# Substitutions in a nanobody against molluscan Protein C10

The target was Protein C10 from Mollusca, possibly a single domain of it.

Target sequence: MAAPLQHFSLQDCKNALSDVLDALKEGENFQRLEEAKISAGNDMLRTMQIVFPVATNIQMTVIERYGFPPDGEGIIRFTQAVKMYEKQDEEIQQLNHALKTLLIPSVTVVPSGPEQHNGS

Starting binder, a 119-residue nanobody: QVQLQESGGGLVQAGGSLRLSCAASGTGFIALVMGWYRQAPGKQREWVAGIAITGIALYADFVKGRFTISRDNAKNTVFLQMNSLKPEDTAVYYCNRVDPSVPPDDLPWGKGTQVTVSS

This is the structural model for those sequences.
Amino acid sequence: MAAPLQHFSLQDCKNALSDVLDALKEGENFQRLEEAKISAGNDMLRTMQIVFPVATNIQMTVIERYGFPPDGEGIIRFTQAVKMYEKQDEEIQQLNHALKTLLIPSVTVVPSGPEQHNGS
Amino acid sequence: QVQLQESGGGLVQAGGSLRLSCAASGTGFIALVMGWYRQAPGKQREWVAGIAITGIALYADFVKGRFTISRDNAKNTVFLQMNSLKPEDTAVYYCNRVDPSVPPDDLPWGKGTQVTVSS
Repeated sequence: MAAPLQHFSLQDCKNALSDVLDALKEGENFQRLEEAKISAGNDMLRTMQIVFPVATNIQMTVIERYGFPPDGEGIIRFTQAVKMYEKQDEEIQQLNHALKTLLIPSVTVVPSGPEQHNGS
Repeated sequence: QVQLQESGGGLVQAGGSLRLSCAASGTGFIALVMGWYRQAPGKQREWVAGIAITGIALYADFVKGRFTISRDNAKNTVFLQMNSLKPEDTAVYYCNRVDPSVPPDDLPWGKGTQVTVSS
């Protein structure tokens, strides 16, 4: 009964998620997201407090192009549509995983190299 | 005005499991990030886990791997599945939004739900 505003197809969902990922990696959005990540460091609570709201606001601007209100209601409706399609499509699953990976801090944020495993 | 009601706590043996629920009611409550917090007697309230409106979840270091947070946006409900419980998990558990722009005392805290883990 409560369908998304205008037709929001599986392909639209793939395009929207791809556009979200692109938006998070470009221009002023990327700079704001990186500043937020630096401020949060590898602290999980600070990531929830600082990084996720920045990322969500960027998402709001992208999904507006697909007919969703650019606010909390729009994100809820968009997320519901993504969850529906994710159950039946591996590319949607992969796009969601990529988004999560982009936003979650790495505990090994120090430049990578072979790490010595100490028992302490 | 938002009302939060936690439930699902109880007395459990170490190693046991509990599933907490948090129902939010009131006009227009939409939280971009929801979290579980806990407070043991004589200690400050501490963050346990958080989940974004998009479903992405993060955990405090001490609970990762044992607890799983989830949310149902349609029902405005948040859950905390707690496995492998330890006596040090004994506390009153609260849900609330994770919002650094609101002082903690101004958040709409519920009564919480008591979790007691015996050895």

The site was mostly helical, running along the target's Met44 to Met60 and taking in Ile75, Ile76, Lys100 and Ile104. Both chains are numbered sequentially, without an antibody numbering scheme. All structures and binding effects here came from computation rather than experiment. Each variant was built on and compared with the template, the best design up to that point. Substituted residues are always the binder's, and the residues they touch are the target's.

1. Isoleucine 53 in CDR2, which rested against the target's Ile75 and Ile76, was changed to arginine. This was predicted to weaken binding greatly, and no reliable complex emerged. A long, charged side chain probably suited those two hydrocarbon neighbors poorly.

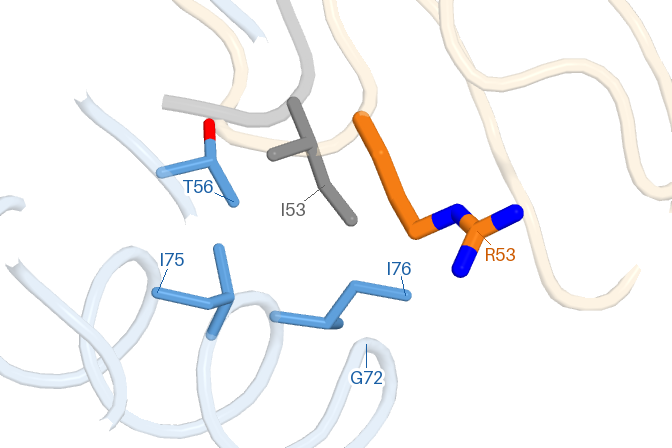
Isoleucine 53 to arginine near the target's Ile75 and Ile76, with the old side chain gray, the new one orange and target residues blue. The close-ups each come from a single predicted structure, whose polar contacts are dashed; the text follows the consensus of the predictions, so the two can differ.

2. This variant combined leucine 32 to methionine (CDR1) with threonine 54 to asparagine (CDR2). The leucine had grazed Thr56 and Met60, and the threonine Gln59, Ile75 and Thr79. The calculation disfavored the pair. Methionine sat more firmly on the same partners, and asparagine additionally brushed Thr56 and Leu103, so the contacts did not explain the loss.

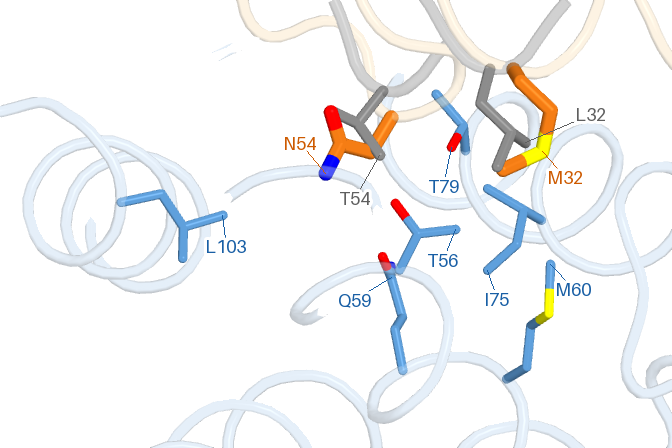
Threonine 54 to asparagine and leucine 32 to methionine, near the target's Thr56, Gln59 and Met60.

3. Isoleucine 30 to tyrosine (CDR1) came with glycine 50 to glutamate (CDR2). The isoleucine had lightly touched Gly72, Glu73 and Ile76, and the glycine Met48. Affinity was expected to fall sharply, and the binder could not be placed with confidence. A charge beside Met48 or the ring's bulk may have been responsible.

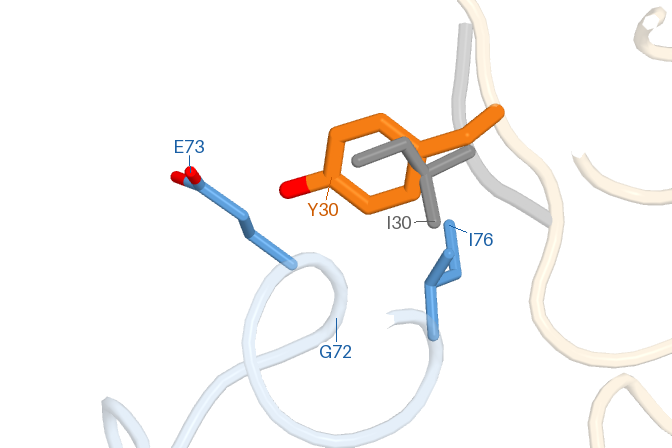
Isoleucine 30 to tyrosine, overlaid on the template's pose near the target's Gly72, Glu73 and Ile76.

4. Leucine 32 became lysine, valine 33 leucine, and glycine 50 alanine. The CDR1 valine had leaned on Met48, which the glycine grazed, while leucine 32 skimmed Thr56 and Met60. The calculation strongly disfavored this variant and found no dependable pose. Crowding around Met48 or the added charge could have contributed.

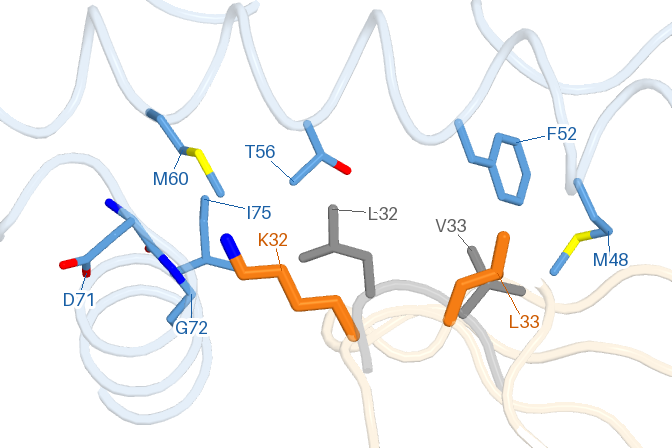
Valine 33 to leucine and leucine 32 to lysine, overlaid on the template's pose near the target's Met48, Thr56 and Met60.

5. Isoleucine 30 to methionine, valine 33 to arginine and isoleucine 56 to glutamine were tried together. The first had skimmed Gly72, Glu73 and Ile76, the second lay on Met48, and the third, in CDR2, on Phe52 and Lys100. Binding was predicted to weaken drastically, with no trustworthy pose. Making two hydrophobic contact residues polar was a plausible cause.

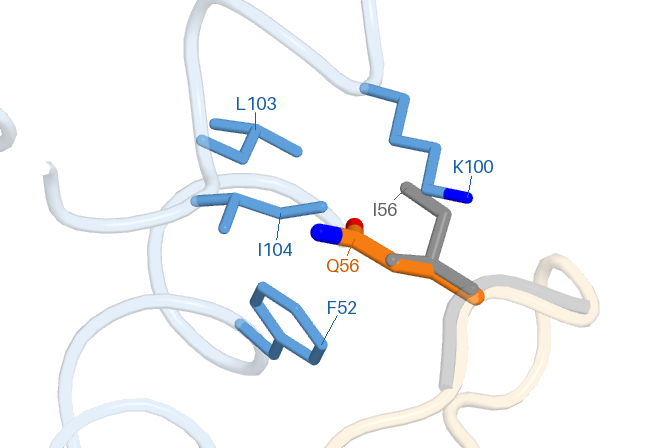
Isoleucine 56 to glutamine, overlaid on the template's pose near the target's Phe52 and Lys100.

6. Tyrosine 59 in CDR2, in slight contact with Met44, was replaced by lysine. Predicted affinity was essentially unchanged, and the template stayed. Lysine grazed Met44 too, suggesting a peripheral position.

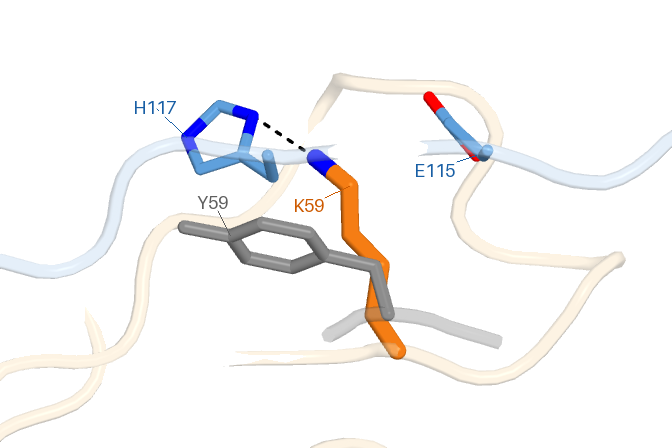
Tyrosine 59 to lysine, with the target's Glu115 and His117.

7. Isoleucine 53 to tryptophan accompanied leucine 58 to tyrosine. The isoleucine had lain on Ile75 and Ile76, and the CDR2 leucine among Met44, Thr47, Met48, Phe52 and Ile104. The pair was expected to reduce affinity greatly. The binder shifted: tryptophan met Phe52, Thr56, Ile75 and Thr79, while tyrosine lost Ile104. The binder's Leu32 moved onto Gly72, Ile75 and Ile76, and its Ile56 left Phe52. One or both rings were probably too large for the original fit.

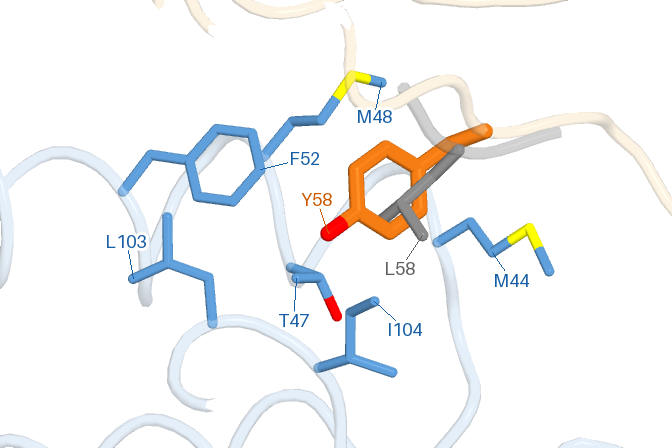
Leucine 58 to tyrosine among the target's Met44, Thr47, Met48 and Phe52.

8. Isoleucine 56 to leucine was paired with valine 102 to aspartate (CDR3). The isoleucine had contacted Phe52 and Lys100, whereas the valine had no lasting partner. The calculation favored this variant, which became the template. Leucine kept both contacts and added Leu103 and Ile104, perhaps because it branches farther from the backbone. Aspartate made no stable contact, so leucine seemed the likelier contributor, though neither was tested alone.

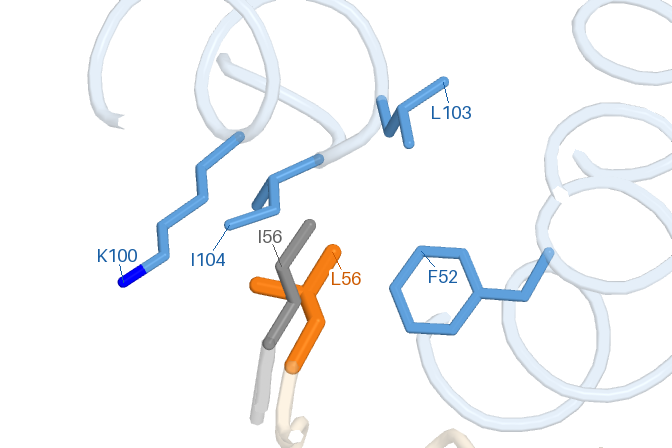
Isoleucine 56 to leucine beside the target's Phe52, Lys100, Leu103 and Ile104.

9. Leucine 58, nestled among Met44, Thr47, Met48, Phe52 and Ile104, was changed to glutamine. Much weaker binding was predicted. Glutamine retained only Met48 and Ile104, and its polar amide was probably a poor match for this oily pocket.

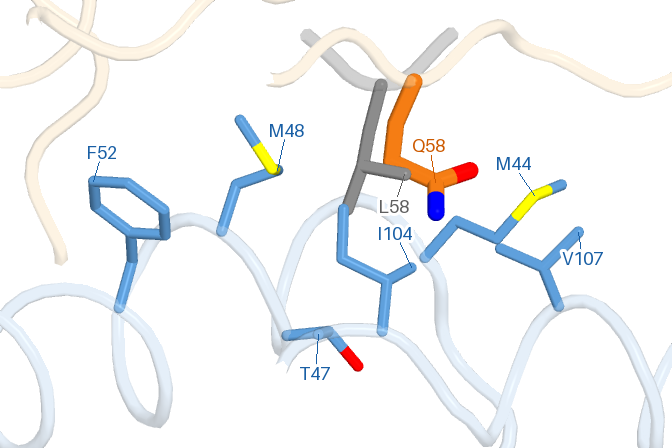
Leucine 58 to glutamine near the target's Met44, Met48, Phe52 and Ile104.

10. Leucine 32 to glycine came with leucine 56 to threonine. The former now rested on the target's Thr56, the latter on Phe52, Lys100, Leu103 and Ile104. The calculation heavily disfavored the combination. Glycine held no contact, the new threonine reached only Phe52 and Lys100, and the binder's Ile30 came off Gly72. The shorter residues likely buried less nonpolar surface.

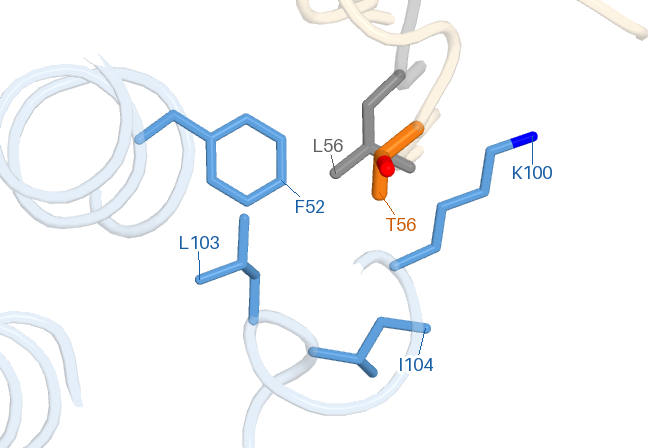
Leucine 56 to threonine near the target's Phe52, Lys100, Leu103 and Ile104.

11. Leucine 56 became serine, leucine 58 glycine, and aspartate 99 (CDR3) isoleucine. The leucines had covered the patch around Phe52 and Ile104, and the aspartate had brushed Gln49. Predicted binding was about the same, and the template was kept. The pose was different, however: isoleucine lay on Phe52, serine grazed Glu73 and Ile76, and glycine skimmed Ile76, Arg77 and Gln80. The result therefore did not show that the leucines were dispensable in the original pose.

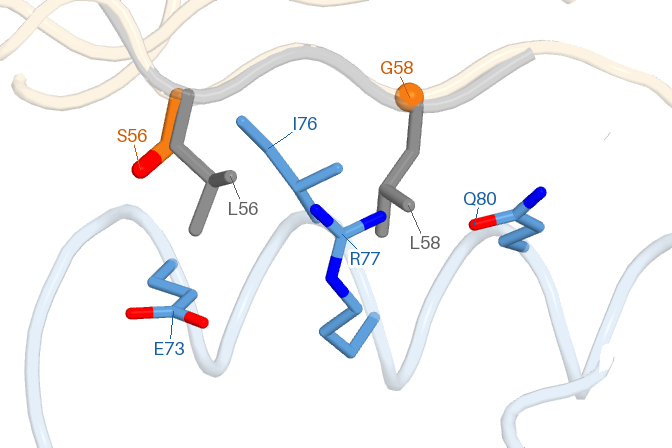
Leucine 58 to glycine and leucine 56 to serine, with the old binder overlaid on the new pose near the target's Glu73, Ile76, Arg77 and Gln80.

12. Threonine 54, lightly touching Gln59, Ile75 and Thr79, was changed to tyrosine. This was expected to reduce affinity. The ring settled on Leu103, but the pose shifted, the binder's Leu56 lost Leu103 and its Leu58 lost Ile104. The extra bulk apparently displaced useful packing.

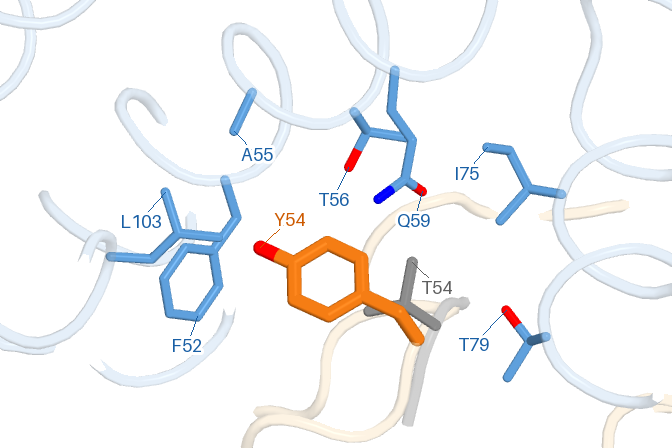
Threonine 54 to tyrosine near the target's Gln59, Ile75, Thr79 and Leu103.

13. Isoleucine 53, by now against Gly72, Ile75 and Ile76, became leucine. The substitution was predicted to weaken binding. Leucine kept those partners, but the binder's Leu32 lost the target's Thr56. Branching pattern, as well as hydrophobicity, seemed to matter here.

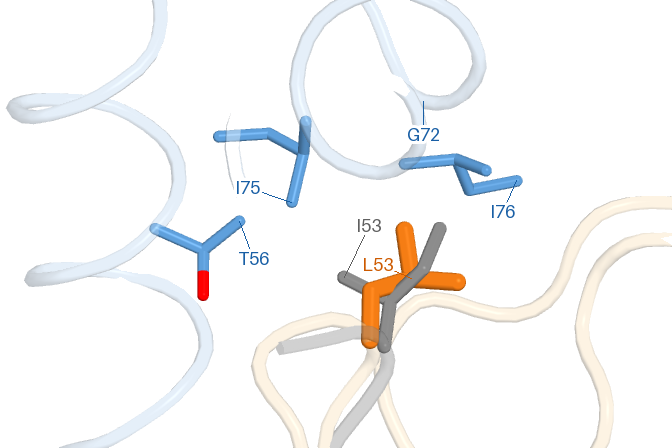
Isoleucine 53 to leucine beside the target's Gly72, Ile75 and Ile76.

14. Isoleucine 53 to leucine returned with isoleucine 51 to arginine (CDR2) and valine 98 to lysine (CDR3). Isoleucine 53 had lain on Gly72, Ile75 and Ile76, isoleucine 51 had grazed Met48, and the valine had pressed on Met48 and Gln49. The calculation disfavored the set. In a shifted pose, leucine and arginine kept their predecessors' partners, while lysine traded Met48 for Pro53. The binder's Val33 gained Pro53 and its Tyr37 hydrogen-bonded to Gln49, but its Leu32 again lost Thr56. Leucine 53 was unfavorable alone and may have accounted for the decline.

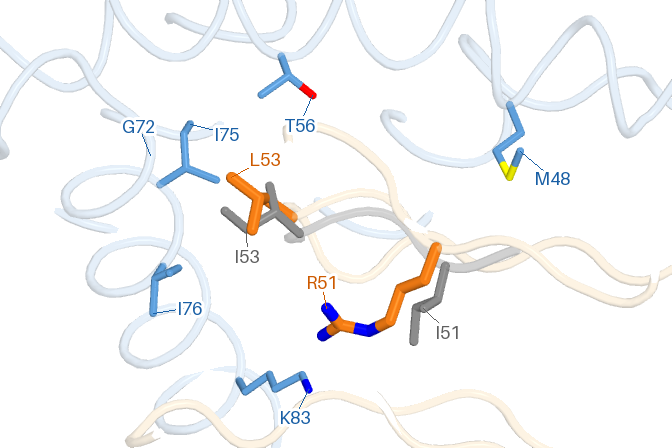
Isoleucine 53 to leucine and isoleucine 51 to arginine, with the target's Met48, Ile75, Ile76 and Lys83.

15. Valine 33, which lay on Met48, was changed to phenylalanine. This was expected to enhance affinity, and the variant became the template. The ring spanned Met48, Phe52 and Pro53. That broader hydrophobic contact apparently outweighed the packing lost by the binder's Ile30 on Ile76, Leu32 on Thr56 and Trp47 on Met48.

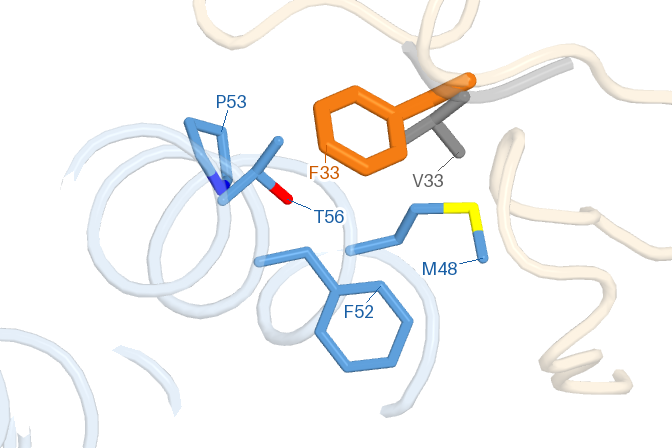
Valine 33 to phenylalanine beside the target's Met48, Phe52 and Pro53.

16. Alanine 57 in CDR2, which had no persistent target contact, became threonine. The calculation showed no clear preference, so the template stood. Threonine also stayed clear of the target, which probably explained the indifference.

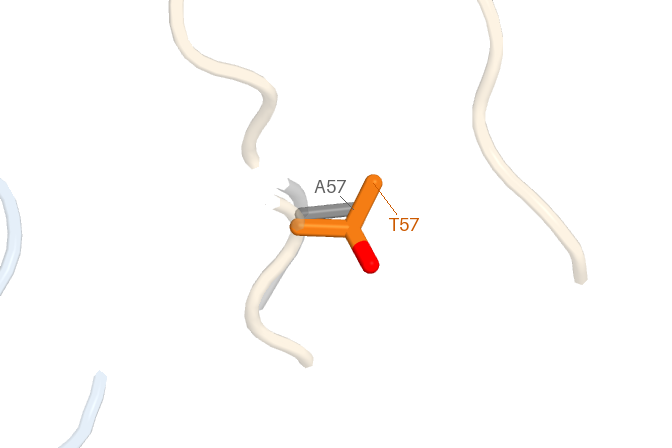
Alanine 57 to threonine, with no target residue near enough to draw.

17. Phenylalanine 33, lying across Met48, Phe52 and Pro53, was changed to tyrosine. Binding was predicted to weaken. Tyrosine kept those contacts and hydrogen-bonded to the target's Thr56 and Phe52 backbone, while the binder's Leu32 lost Met60. The new bonds may not have repaid the cost of stripping water from the hydroxyl and disturbing its neighbor.

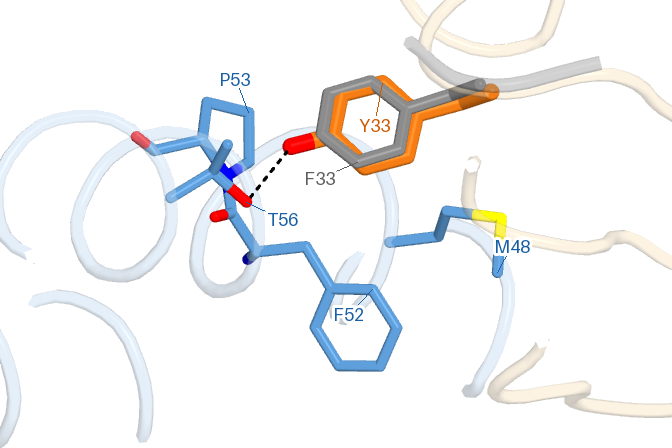
Phenylalanine 33 to tyrosine near the target's Met48, Phe52, Pro53 and Thr56.

18. Isoleucine 30 to threonine, leucine 32 to phenylalanine and proline 100 to glutamate (CDR3) were combined. The isoleucine had rested on Gly72 and the leucine on Met60, while the proline grazed Gln49. The calculation favored this variant, making it the template. Phenylalanine covered Thr56, Met60, Asp71 and Gly72, threonine made no lasting contact, and glutamate only brushed Gln49. The ring's wider reach was a plausible reason, though it was never tested separately.

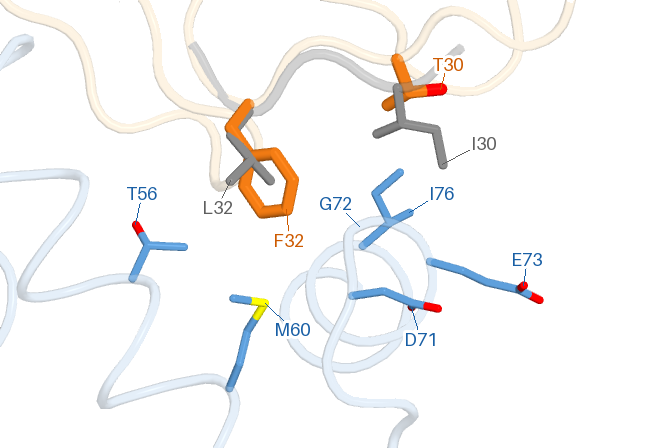
Leucine 32 to phenylalanine and isoleucine 30 to threonine, near the target's Thr56, Met60, Asp71 and Gly72.

Variant 18 was the best overall, with a confidently modelled interface and far stronger predicted binding than the start. It carried the substitutions of variants 8, 15 and 18: Thr30, Phe32, Phe33, Leu56, Glu100 and Asp102.

Final binder: QVQLQESGGGLVQAGGSLRLSCAASGTGFTAFFMGWYRQAPGKQREWVAGIAITGLALYADFVKGRFTISRDNAKNTVFLQMNSLKPEDTAVYYCNRVDESDPPDDLPWGKGTQVTVSS

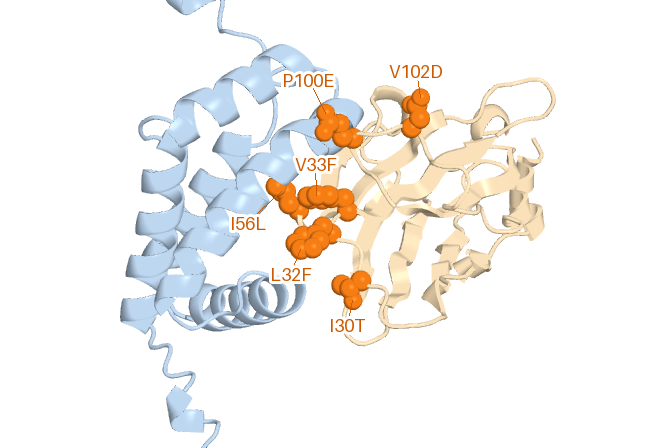
The final complex, with the target pale blue, the binder pale orange and side chains that differ from the start as orange spheres.

The predictions favored a closely fitted hydrophobic face centered on the target's Met48 and Phe52. In CDR1, they preferred phenylalanine at 33, over Met48, Phe52 and Pro53, and, less certainly, at 32, over Thr56 and Met60. In CDR2, they favored aliphatic side chains: isoleucine at 53 against Ile75 and Ile76, leucine at 56 reaching toward Leu103, and leucine at 58 between Met44 and Ile104. The binder's Trp47, Ala52, Asn73 and Val98 added packing, and its Asp99 made a backbone hydrogen bond to Gln49. Binder positions 57 and 59 tolerated the substitutions tried.

The calculation disfavored arginine or even leucine at 53, glutamine at 58, tyrosine at 33 or 54, and large rings at 53 and 58 together. It tended to reward extra nonpolar contact that preserved the pose, whereas new hydrogen bonds were no guarantee of improvement.